Student: This site has an arginine almost at the end of the target's chain, near a stretch of hydrophobic side chains. The target is a toxin from the Terrabacteria group, possibly a single domain of it, and the binder is a nanobody.

The target sequence is: MIEIVVHEHALKHDLSSREIEYAWRNFVVQQHRASPDEDKILAIGFDQMHRPIQMVARDQGDRVLIYHAMTPPSEKVLRELGMVRR

The starting nanobody is: EVQLVESGGGLVQAGGSLRLSCAASGFTVSGNWMYWYRQAPGKQRVVVASILIGGRTFYSNSVKGRFTISRDNAKNTVYLQMNSLKPEDTAVYYCARVISFSVQNAIHWGQGTQVTVSS

The predicted pose of the binder on its target:
């Protein structure tokens, strides 16, 4: 089991650590970013209020450190994840 | 009218397998973000597996290696193959479509199908 840690920096967008952790565990997409940021994971999940939450975490091996979260996801992030409609 | 109809649930012994189906109408599964979630009695719902428009798949840690999400575009159906089932997998399983990631509550859900895993 990988430990999930929510950094205080991720709380800047009126999201609590509980909401962010819930969304991380309820993700619909998680993927490592491209070089040179392969240690970073970009994710989208849903919180308990069904808000779509964009998250970025550092993969530290035995834990993930979530250091960014916002709702709704930005168009740039949706495009990076291949999640825009055509 | 958009509909998602789950089927394939039932009672199975631990270690067994089931295949759930989600028949969709009113939209094409290949053009949408689809996922399965489950809700055990007295618990909050949790996402189990997802399949993106391009066919990439993702799994929760609790089912990774045991469950496989797939789709058949000709039948407009999403599947969840569940192997090595455990009593902890007992839940109502729901299929879902994400209408939009830009707003809250932009999701269609099915009616659910019960999966019960006996020890």
């Amino acid at each position: 089991m990988i430990e999930i840690v929510v950094h205080e920096h991720a709380l800047k967008h009126d999201l609590s650590s509980r909401e962010i952790e819930y969304a991380w565990r309820n993700f619909v997409v998680q993927q490592h970013r491209a070089s040179p940021d392969e240690d970073k994971i970009l994710a989208i999940g849903f919180d308990q209020m069904h808000r779509p939450i964009q998250m970025v975490a550092r993969d530290q091996g035995d834990r993930v450190l979530i250091y960014h979260a916002m709702t709704p996801p930005s168009e740039k992030v949706l495009r990076e994840l291949g999640m825009v409609r055509r | 009218e958009v509909q998602l109809v789950e089927s394939g649930g039932g009672l199975v012994q631990a270690g067994g397998s089931l295949r759930l189906s989600c028949a969709a109408s009113g939209f094409t599964v290949s053009g949408n973000w689809m996922y399965w979630y489950r809700q055990a009695p007295g618990k909050q719902r949790v996402v189990v597996a997802s399949i993106l428009i391009g066919g990439r798949t993702f799994y929760s840690n609790s089912v990774k290696g045991r469950f496989t999400i797939s789709r058949d575009n000709a039948k407009n159906t999403v599947y969840l193959q569940m192997n090595s089932l455990k009593p902890e997998d007992t839940a109502v399983y729901y299929c879902a479509r994400v209408i939009s990631f830009s707003v809250q509550n932009a999701i269609h859900w099915g009616q659910g199908t019960q999966v019960t895993v006996s020890s």

Tutor: That is the target's Arg85, counting sequentially along each chain, with no antibody numbering scheme. All structures and binding effects here are computed, not measured. Each mutant is built on the best design so far, the reference, and compared with it. Mutated residues always belong to the binder, and the partners they contact belong to the target.

Student: Take p.Phe58Tyr + p.Ser100Gln. Phe58 in CDR2 rests on the target's Phe27 and Val29, while Ser100 in CDR3 has no stable partner. Does this strengthen or weaken the complex?

Tutor: It is predicted to weaken it, so the starting design stays. No reliable binding geometry emerges. The added hydroxyl may suit that hydrophobic patch poorly, but either mutation could be responsible.

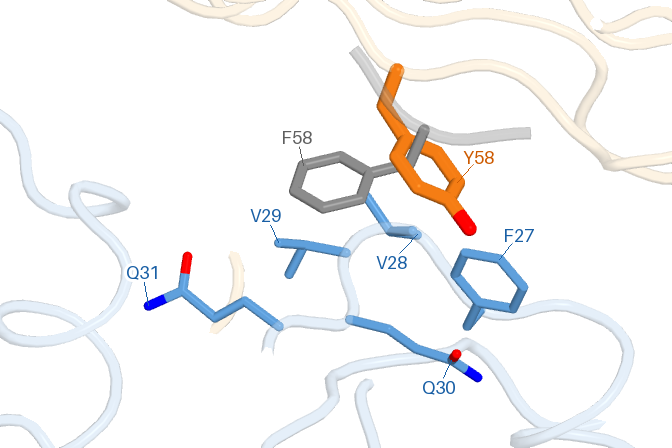
The binder's p.Phe58Tyr is shown near target Phe27 and Val29, with the old side chain gray, the new one orange and target residues blue. Each close-up shows one of several predicted models, with close polar atoms joined by dashes; the discussion ignores those that don't recur across predictions.

Student: In p.Trp33Leu + p.Arg97Gln, CDR1 loses a ring lying against Met83, Val84 and Arg85, and CDR3 loses a positive charge near Arg85. Is binding up, down or flat?

Tutor: Up, in the prediction, and this becomes the reference. Leu33 touches Val28 and Met83, while Gln97 makes no lasting contact. Relief of repulsion between the arginines is a plausible cause, though neither mutation is tested alone.

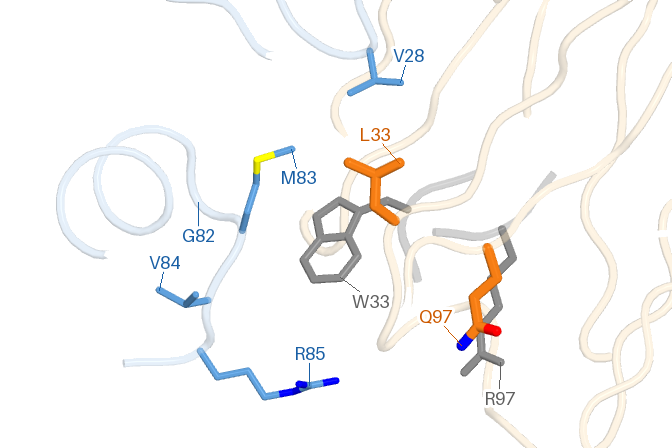
The mutations p.Trp33Leu + p.Arg97Gln are shown with target Val28, Met83, Val84 and Arg85.

Student: With p.Phe58Asn + p.Ser102Thr, does binding rise? Phe58 now sits against Val29 and Gln30, and Ser102 in CDR3 grazes Pro72.

Tutor: No, predicted binding falls sharply, and the binder cannot be placed with confidence. Small, polar asparagine probably cannot cover the target's strand as a phenyl ring does.

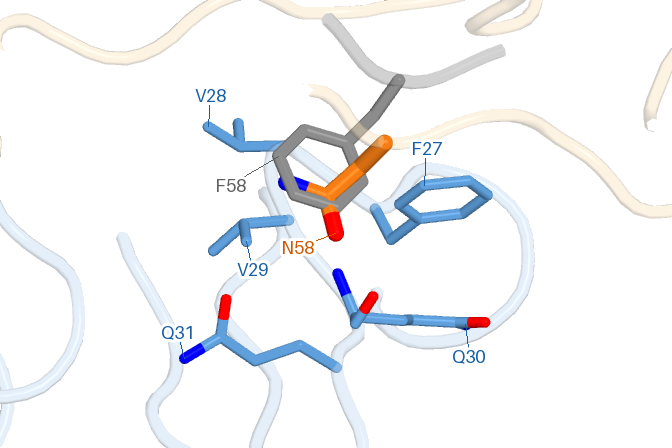
The mutation p.Phe58Asn is shown beside target Phe27, Val29 and Gln30.

Student: Consider p.Leu52Phe + p.Phe101Glu. Leu52 in CDR2 skims Val28, Val29, Leu81 and Met83. Phe101 in CDR3 nestles among Ile44, Pro52, Pro73, Leu78 and Met83. Is the mutant tighter or looser?

Tutor: Far looser, as modelled, with no dependable pose. Burying a carboxylate among hydrophobic side chains is likely costly, and the larger residue at 52 may add crowding.

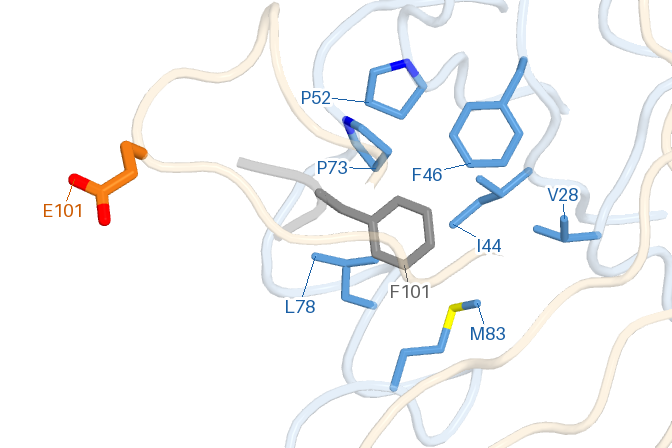
The mutation p.Phe101Glu is laid onto the reference pose among target Ile44, Phe46, Leu78 and Met83.

Student: Is p.Gly31Tyr + p.Ile53Met an upgrade or a downgrade? The backbone of Gly31 in CDR1 hydrogen-bonds to Arg85, and Ile53 in CDR2 leans on Met83.

Tutor: A large predicted downgrade. The complex is too uncertain to read contacts from, but a bulky ring replacing glycine might disturb the loop beside the target's tail.

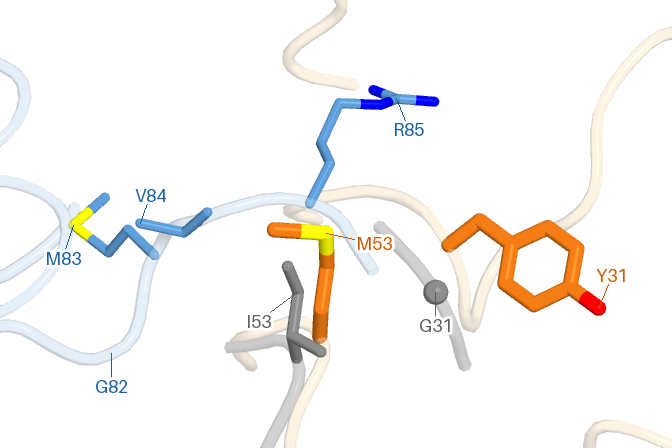
The mutations p.Gly31Tyr + p.Ile53Met are shown near target Met83, Val84 and Arg85.

Student: What happens with p.Leu33Gly + p.Tyr35Leu? Leu33 contacts Val28 and Met83, and its CDR1 neighbour Tyr35 contacts Val28 and Phe46.

Tutor: Binding is expected to deteriorate. Gly33 has no stable partner, and Leu35 keeps Val28 but misses Phe46. The binder's Arg45 also loses its hydrogen bond to His50. New contacts elsewhere, including a backbone bond from Asn105 to His50, apparently cannot repay the lost hydrophobic cover.

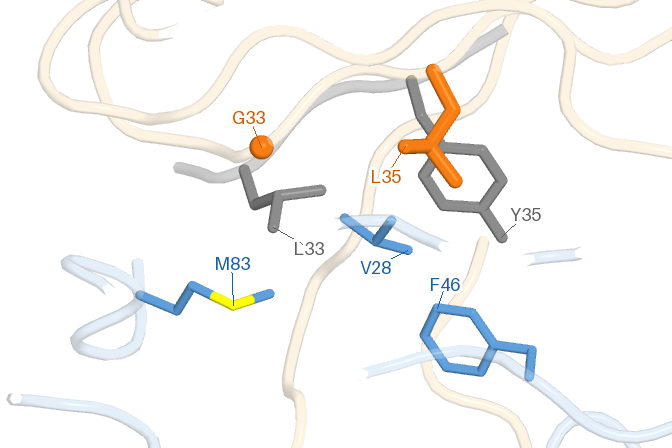
The mutations p.Leu33Gly + p.Tyr35Leu are shown with target Val28, Phe46 and Met83.

Student: In p.Gly31Tyr + p.Asn105Val, the glycine bonded to Arg85 changes along with a CDR3 asparagine that brushes Met49 and His50. Is the complex stronger or weaker?

Tutor: Much weaker, by prediction, and without a trustworthy pose. Both mutants carrying Tyr31 fare badly, which casts suspicion on it without clearing its companions.

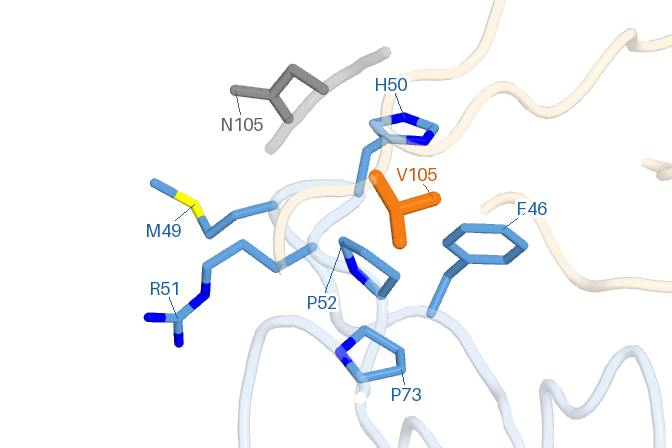
The mutation p.Asn105Val is laid onto the reference pose near target Met49 and His50.

Student: Then p.Tyr35Arg + p.Phe101Leu replaces the ring on Val28 and Phe46 and the ring in the pocket around Ile44 and Leu78. Up, down or flat?

Tutor: Computed binding is far down, and the binder's placement is unresolved. Arginine brings charge to a nonpolar surface, and leucine may underfill the pocket. Either could hurt.

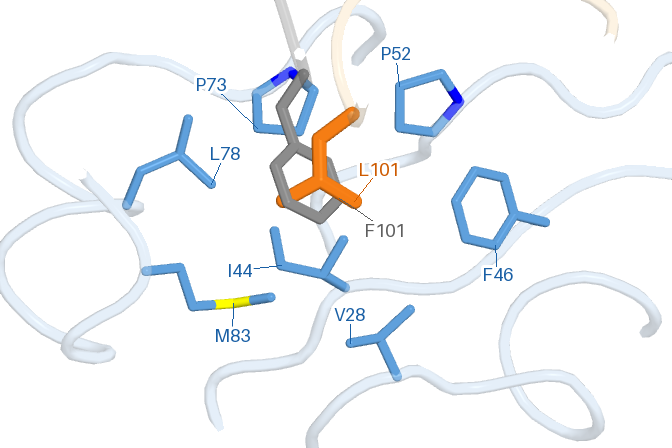
The mutation p.Phe101Leu is shown among target Ile44, Phe46, Leu78 and Met83.

Student: Does binding rise with p.Gly54Asp + p.Ser102Thr? Gly54 in CDR2 has no regular partner, and Ser102 only just reaches Pro72.

Tutor: Yes, it is predicted to rise, and both mutations join the reference. Asp54 makes no stable contact and Thr102 still only grazes Pro72, so the contacts do not explain the gain. Since Thr102 is tolerated here, Asn58 looks the likelier culprit in their earlier pairing.

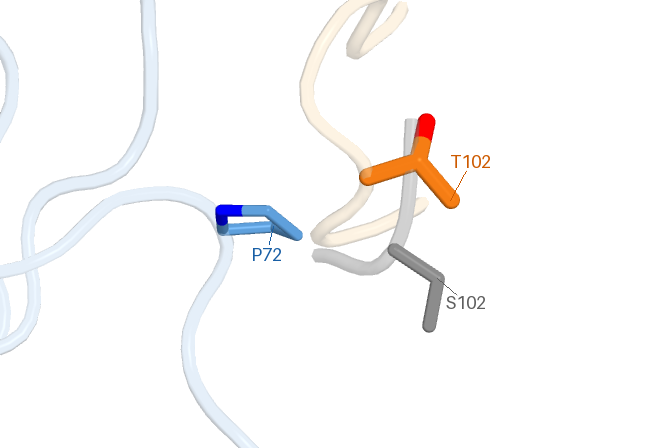
The mutation p.Ser102Thr is shown beside target Pro72.

Student: Take p.Ser50Tyr + p.Val103Leu. Ser50 in CDR2 sits against Val28 and hydrogen-bonds to its backbone, while Val103 in CDR3 holds nothing consistently. Tighter or looser?

Tutor: Much looser in the prediction, with no convincing arrangement of the complex. Serine lies so near the target's strand that tyrosine probably lacks room.

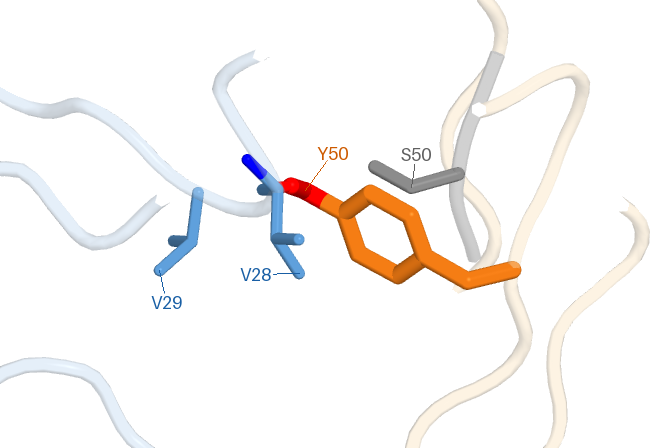
The mutation p.Ser50Tyr is shown with target Val28 and Val29.

Student: How about p.Ile53Trp + p.Phe58Ser? In this reference Ile53 lies against Arg85, and Phe58 covers Val28 and Val29. Upgrade or downgrade?

Tutor: A steep downgrade, as computed, leaving no reliable contacts to inspect. Serine would give up the ring's hydrophobic cover, and tryptophan may crowd the target's tail.

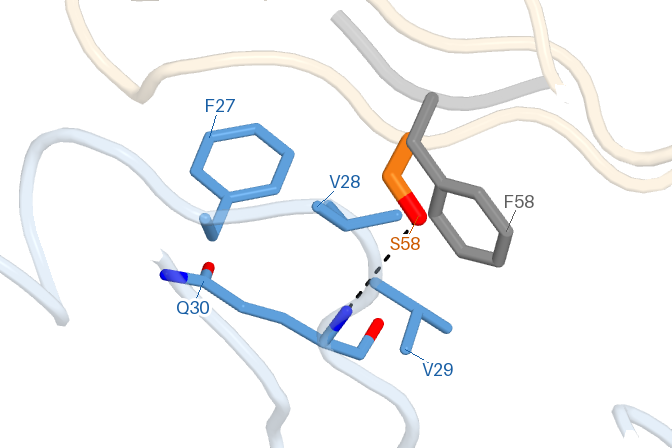
The mutation p.Phe58Ser is shown against target Phe27 through Gln30.

Student: What happens with p.Gly31Asp + p.Leu33Trp? Gly31 currently has no lasting contact, and Leu33 touches Val28.

Tutor: Predicted binding improves, making this the reference. Trp33 spreads over Met83, Val84 and Arg85, the backbone of Asp31 hydrogen-bonds to Arg85, and the binder's Phe101 gains contact with Val28. A broad ring and a nearby negative charge could both suit that tail. This also hints that the earlier gain owes more to Gln97 than to Leu33.

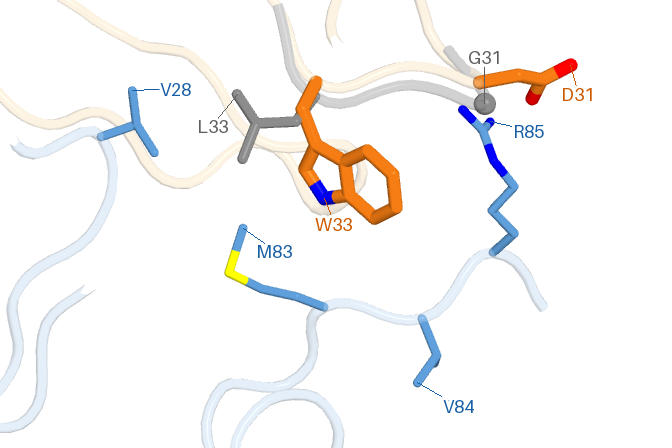
The mutations p.Gly31Asp + p.Leu33Trp are shown with target Val28, Met83, Val84 and Arg85.

Student: In p.Trp33Tyr + p.Thr102Ile, that ring over the tail changes, as does a threonine lightly touching Pro72, Pro73 and Leu78. Does this strengthen or weaken the complex?

Tutor: It greatly weakens the modelled complex. Tyr33 contacts Met83 and bonds to its backbone but leaves Val84 and Arg85, while Ile102 settles on Pro72. The binder's Asn32 loses its hydrogen bond to Arg85. A poorer grip on the tail may be the cause, though isoleucine could contribute.

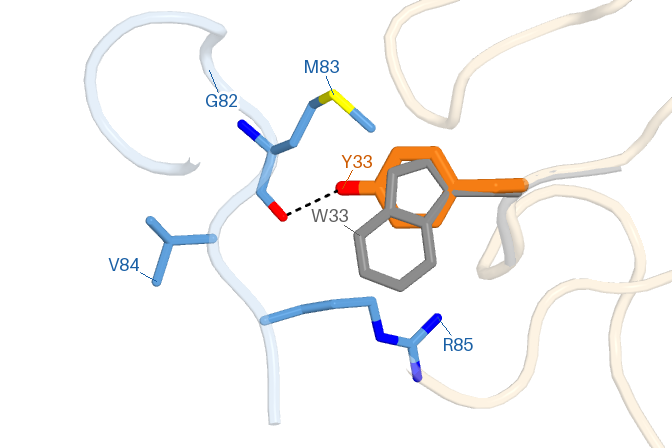
The mutation p.Trp33Tyr is shown beside target Gly82 through Arg85.

Student: And p.Ser50Trp + p.Tyr59Trp? Ser50 bonds to the backbone of Val28, and Tyr59 in CDR2 skims Phe27. Up, down or flat?

Tutor: Far down, by prediction. Trp50 keeps the bond and touches Phe27 and Val28, while Trp59 has no stable partner. However, the binder's framework loses the hold of Arg45 on His50 and the bond from Val47 to Asn26. Bulk at 50 may pry that neighbouring region away.

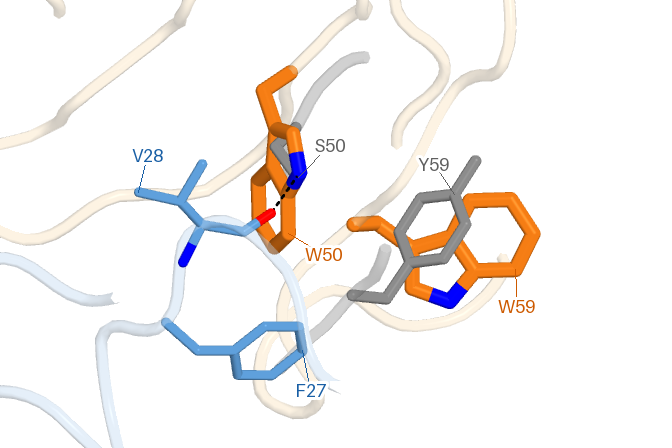
The mutations p.Ser50Trp + p.Tyr59Trp are shown with target Phe27 and Val28.

Student: Does binding rise if the same residues, facing Val28 and Phe27, undergo p.Ser50Arg + p.Tyr59Phe?

Tutor: No, it is expected to fall steeply, and no credible pose emerges. The mutation at 59 is conservative, and every large replacement for Ser50 accompanies a heavy loss, suggesting that space there is tight.

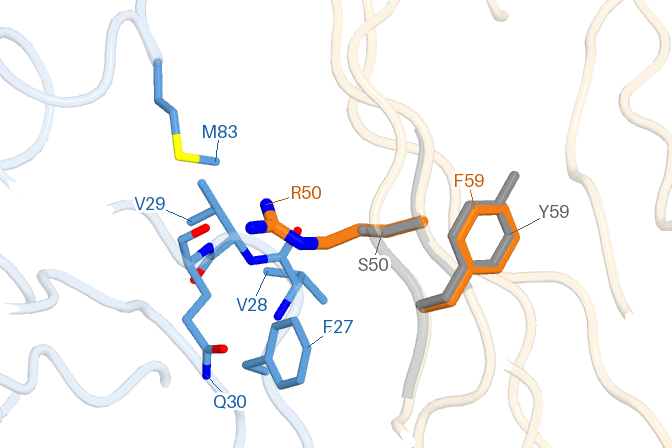
The mutations p.Ser50Arg + p.Tyr59Phe are laid onto the reference pose near target Phe27, Val28 and Val29.

Student: Is p.Tyr35Arg + p.Thr102Ile tighter or looser? Tyr35 rests on Val28 and Phe46, and Thr102 brushes Pro72, Pro73 and Leu78.

Tutor: Far looser, as computed. Arg35 keeps both partners and bonds to the backbones of Asn26 and Phe27, while Ile102 makes only glancing contacts. Yet the binder's Gln44 leaves Tyr22, and Arg45 leaves His50. The new hydrogen bonds seem not to offset those losses and the likely cost of burying charge.

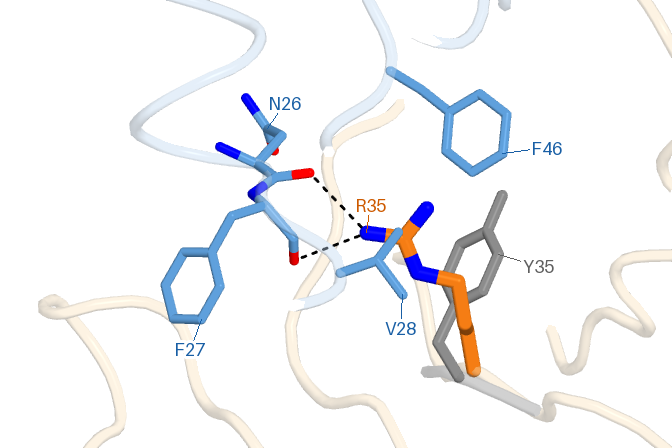
The mutation p.Tyr35Arg is shown with target Asn26, Phe27, Val28 and Phe46.

Student: Consider p.Ile53Asp + p.Phe58Thr. Ile53 leans on Arg85, and Phe58 now spans Phe27 through Gln30. Upgrade or downgrade?

Tutor: A large predicted downgrade. Asp53 forms a salt bridge with Arg86, but Thr58 reaches only Phe27 and Val28. Contacts also rearrange elsewhere, with the binder's Tyr35 losing Phe46. A salt bridge at the chain's tip probably cannot replace that packing.

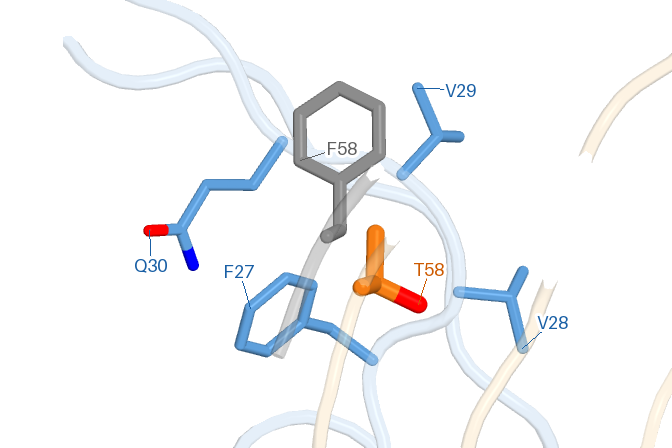
The mutation p.Phe58Thr is shown beside target Phe27 through Gln30.

Student: What happens with p.Phe58Thr + p.Ile99Gln? Phe58 covers that same stretch, and Ile99 in CDR3 bonds to Arg85 through its backbone.

Tutor: Modelled binding deteriorates greatly. Gln99 preserves the backbone bond, while Thr58 holds only Val28, by packing and a bond to its backbone. The binder's Gln44 again loses Tyr22, and Arg45 its bond to His50. The missing phenyl ring is the likeliest common cause.

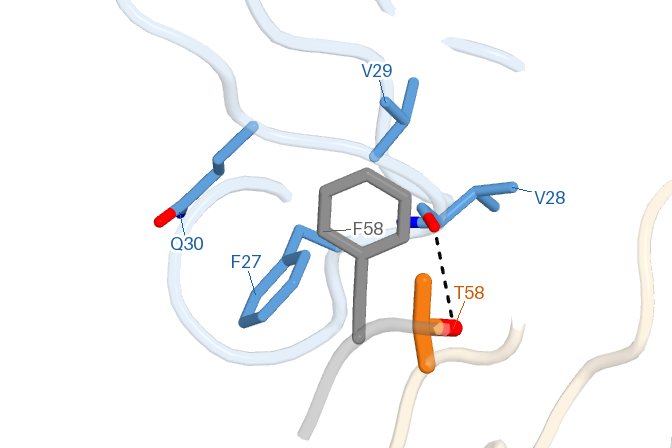
The mutation p.Phe58Thr is shown with target Phe27, Val28, Val29 and Gln30.

Student: Does p.Val98Trp + p.Ile99Asp strengthen or weaken the complex? Val98 in CDR3 touches Phe46, and Ile99 has its backbone bond to Arg85.

Tutor: It is predicted to weaken it severely. Trp98 reaches Ile44, Phe46, Pro52 and Pro73, but the binder shifts, and its residues 31, 32 and 99 lose their bonds to Arg85. Tryptophan may be competing for the pocket used by Phe101.

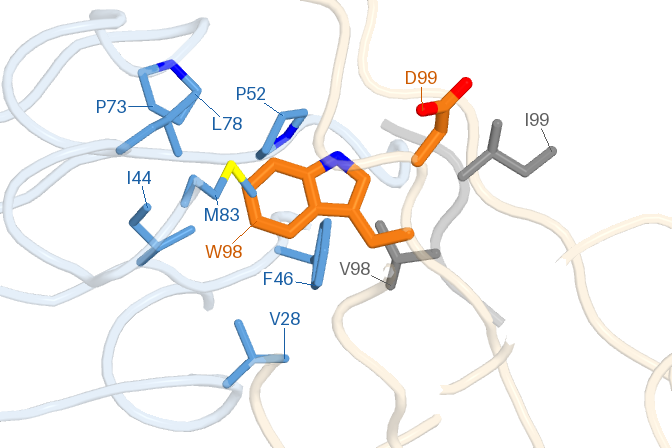
The mutations p.Val98Trp + p.Ile99Asp are shown near target Ile44, Phe46, Pro52 and Pro73.

Student: Which design ranks best overall?

Tutor: The one carrying p.Gly31Asp + p.Gly54Asp + p.Arg97Gln + p.Ser102Thr, with Trp33 as in the start. Its predicted binding is far better than the starting design's, and its interface is modelled with confidence.

Its sequence is: EVQLVESGGGLVQAGGSLRLSCAASGFTVSDNWMYWYRQAPGKQRVVVASILIDGRTFYSNSVKGRFTISRDNAKNTVYLQMNSLKPEDTAVYYCAQVISFTVQNAIHWGQGTQVTVSS

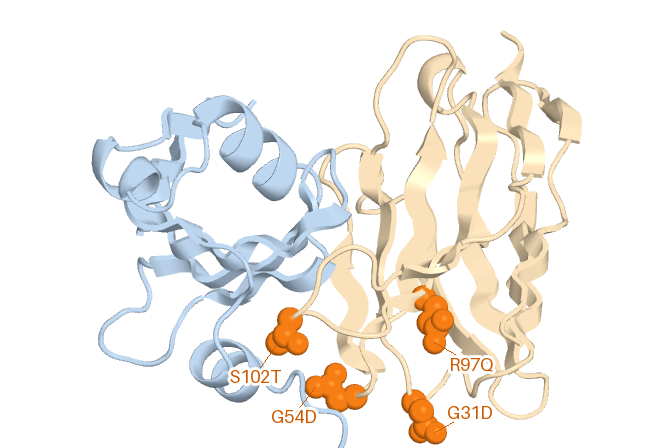
The final complex is shown with the target pale blue, the binder pale orange and the side chains that differ from the start as orange spheres.

Student: So what does this target want from a binder?

Tutor: The mutations come in pairs, so individual preferences are inferences. The predictions favor aromatic side chains on the hydrophobic surfaces: Phe58 across the target's Phe27 through Gln30, Tyr35 on Val28 and Phe46, Phe101 in the pocket around Ile44 and Leu78, and Trp33 along Met83 through Arg85.

Around the target's Arg85, they favor hydrogen bonds from binder positions 31, 32 and 99, packing from Ile53, and a neutral residue at 97. Aspartate fits at 31 and 54. They also favor compact Ser50 and Val98, and keeping framework Gln44, Arg45 and Val47 against the target's Tyr22, His50 and Asn26.

They disfavor bulk at binder positions 31, 50 and 98, charge at 35 and 101, and small polar residues at 58. Above all, they warn against gaining a local contact at the expense of the surrounding interface.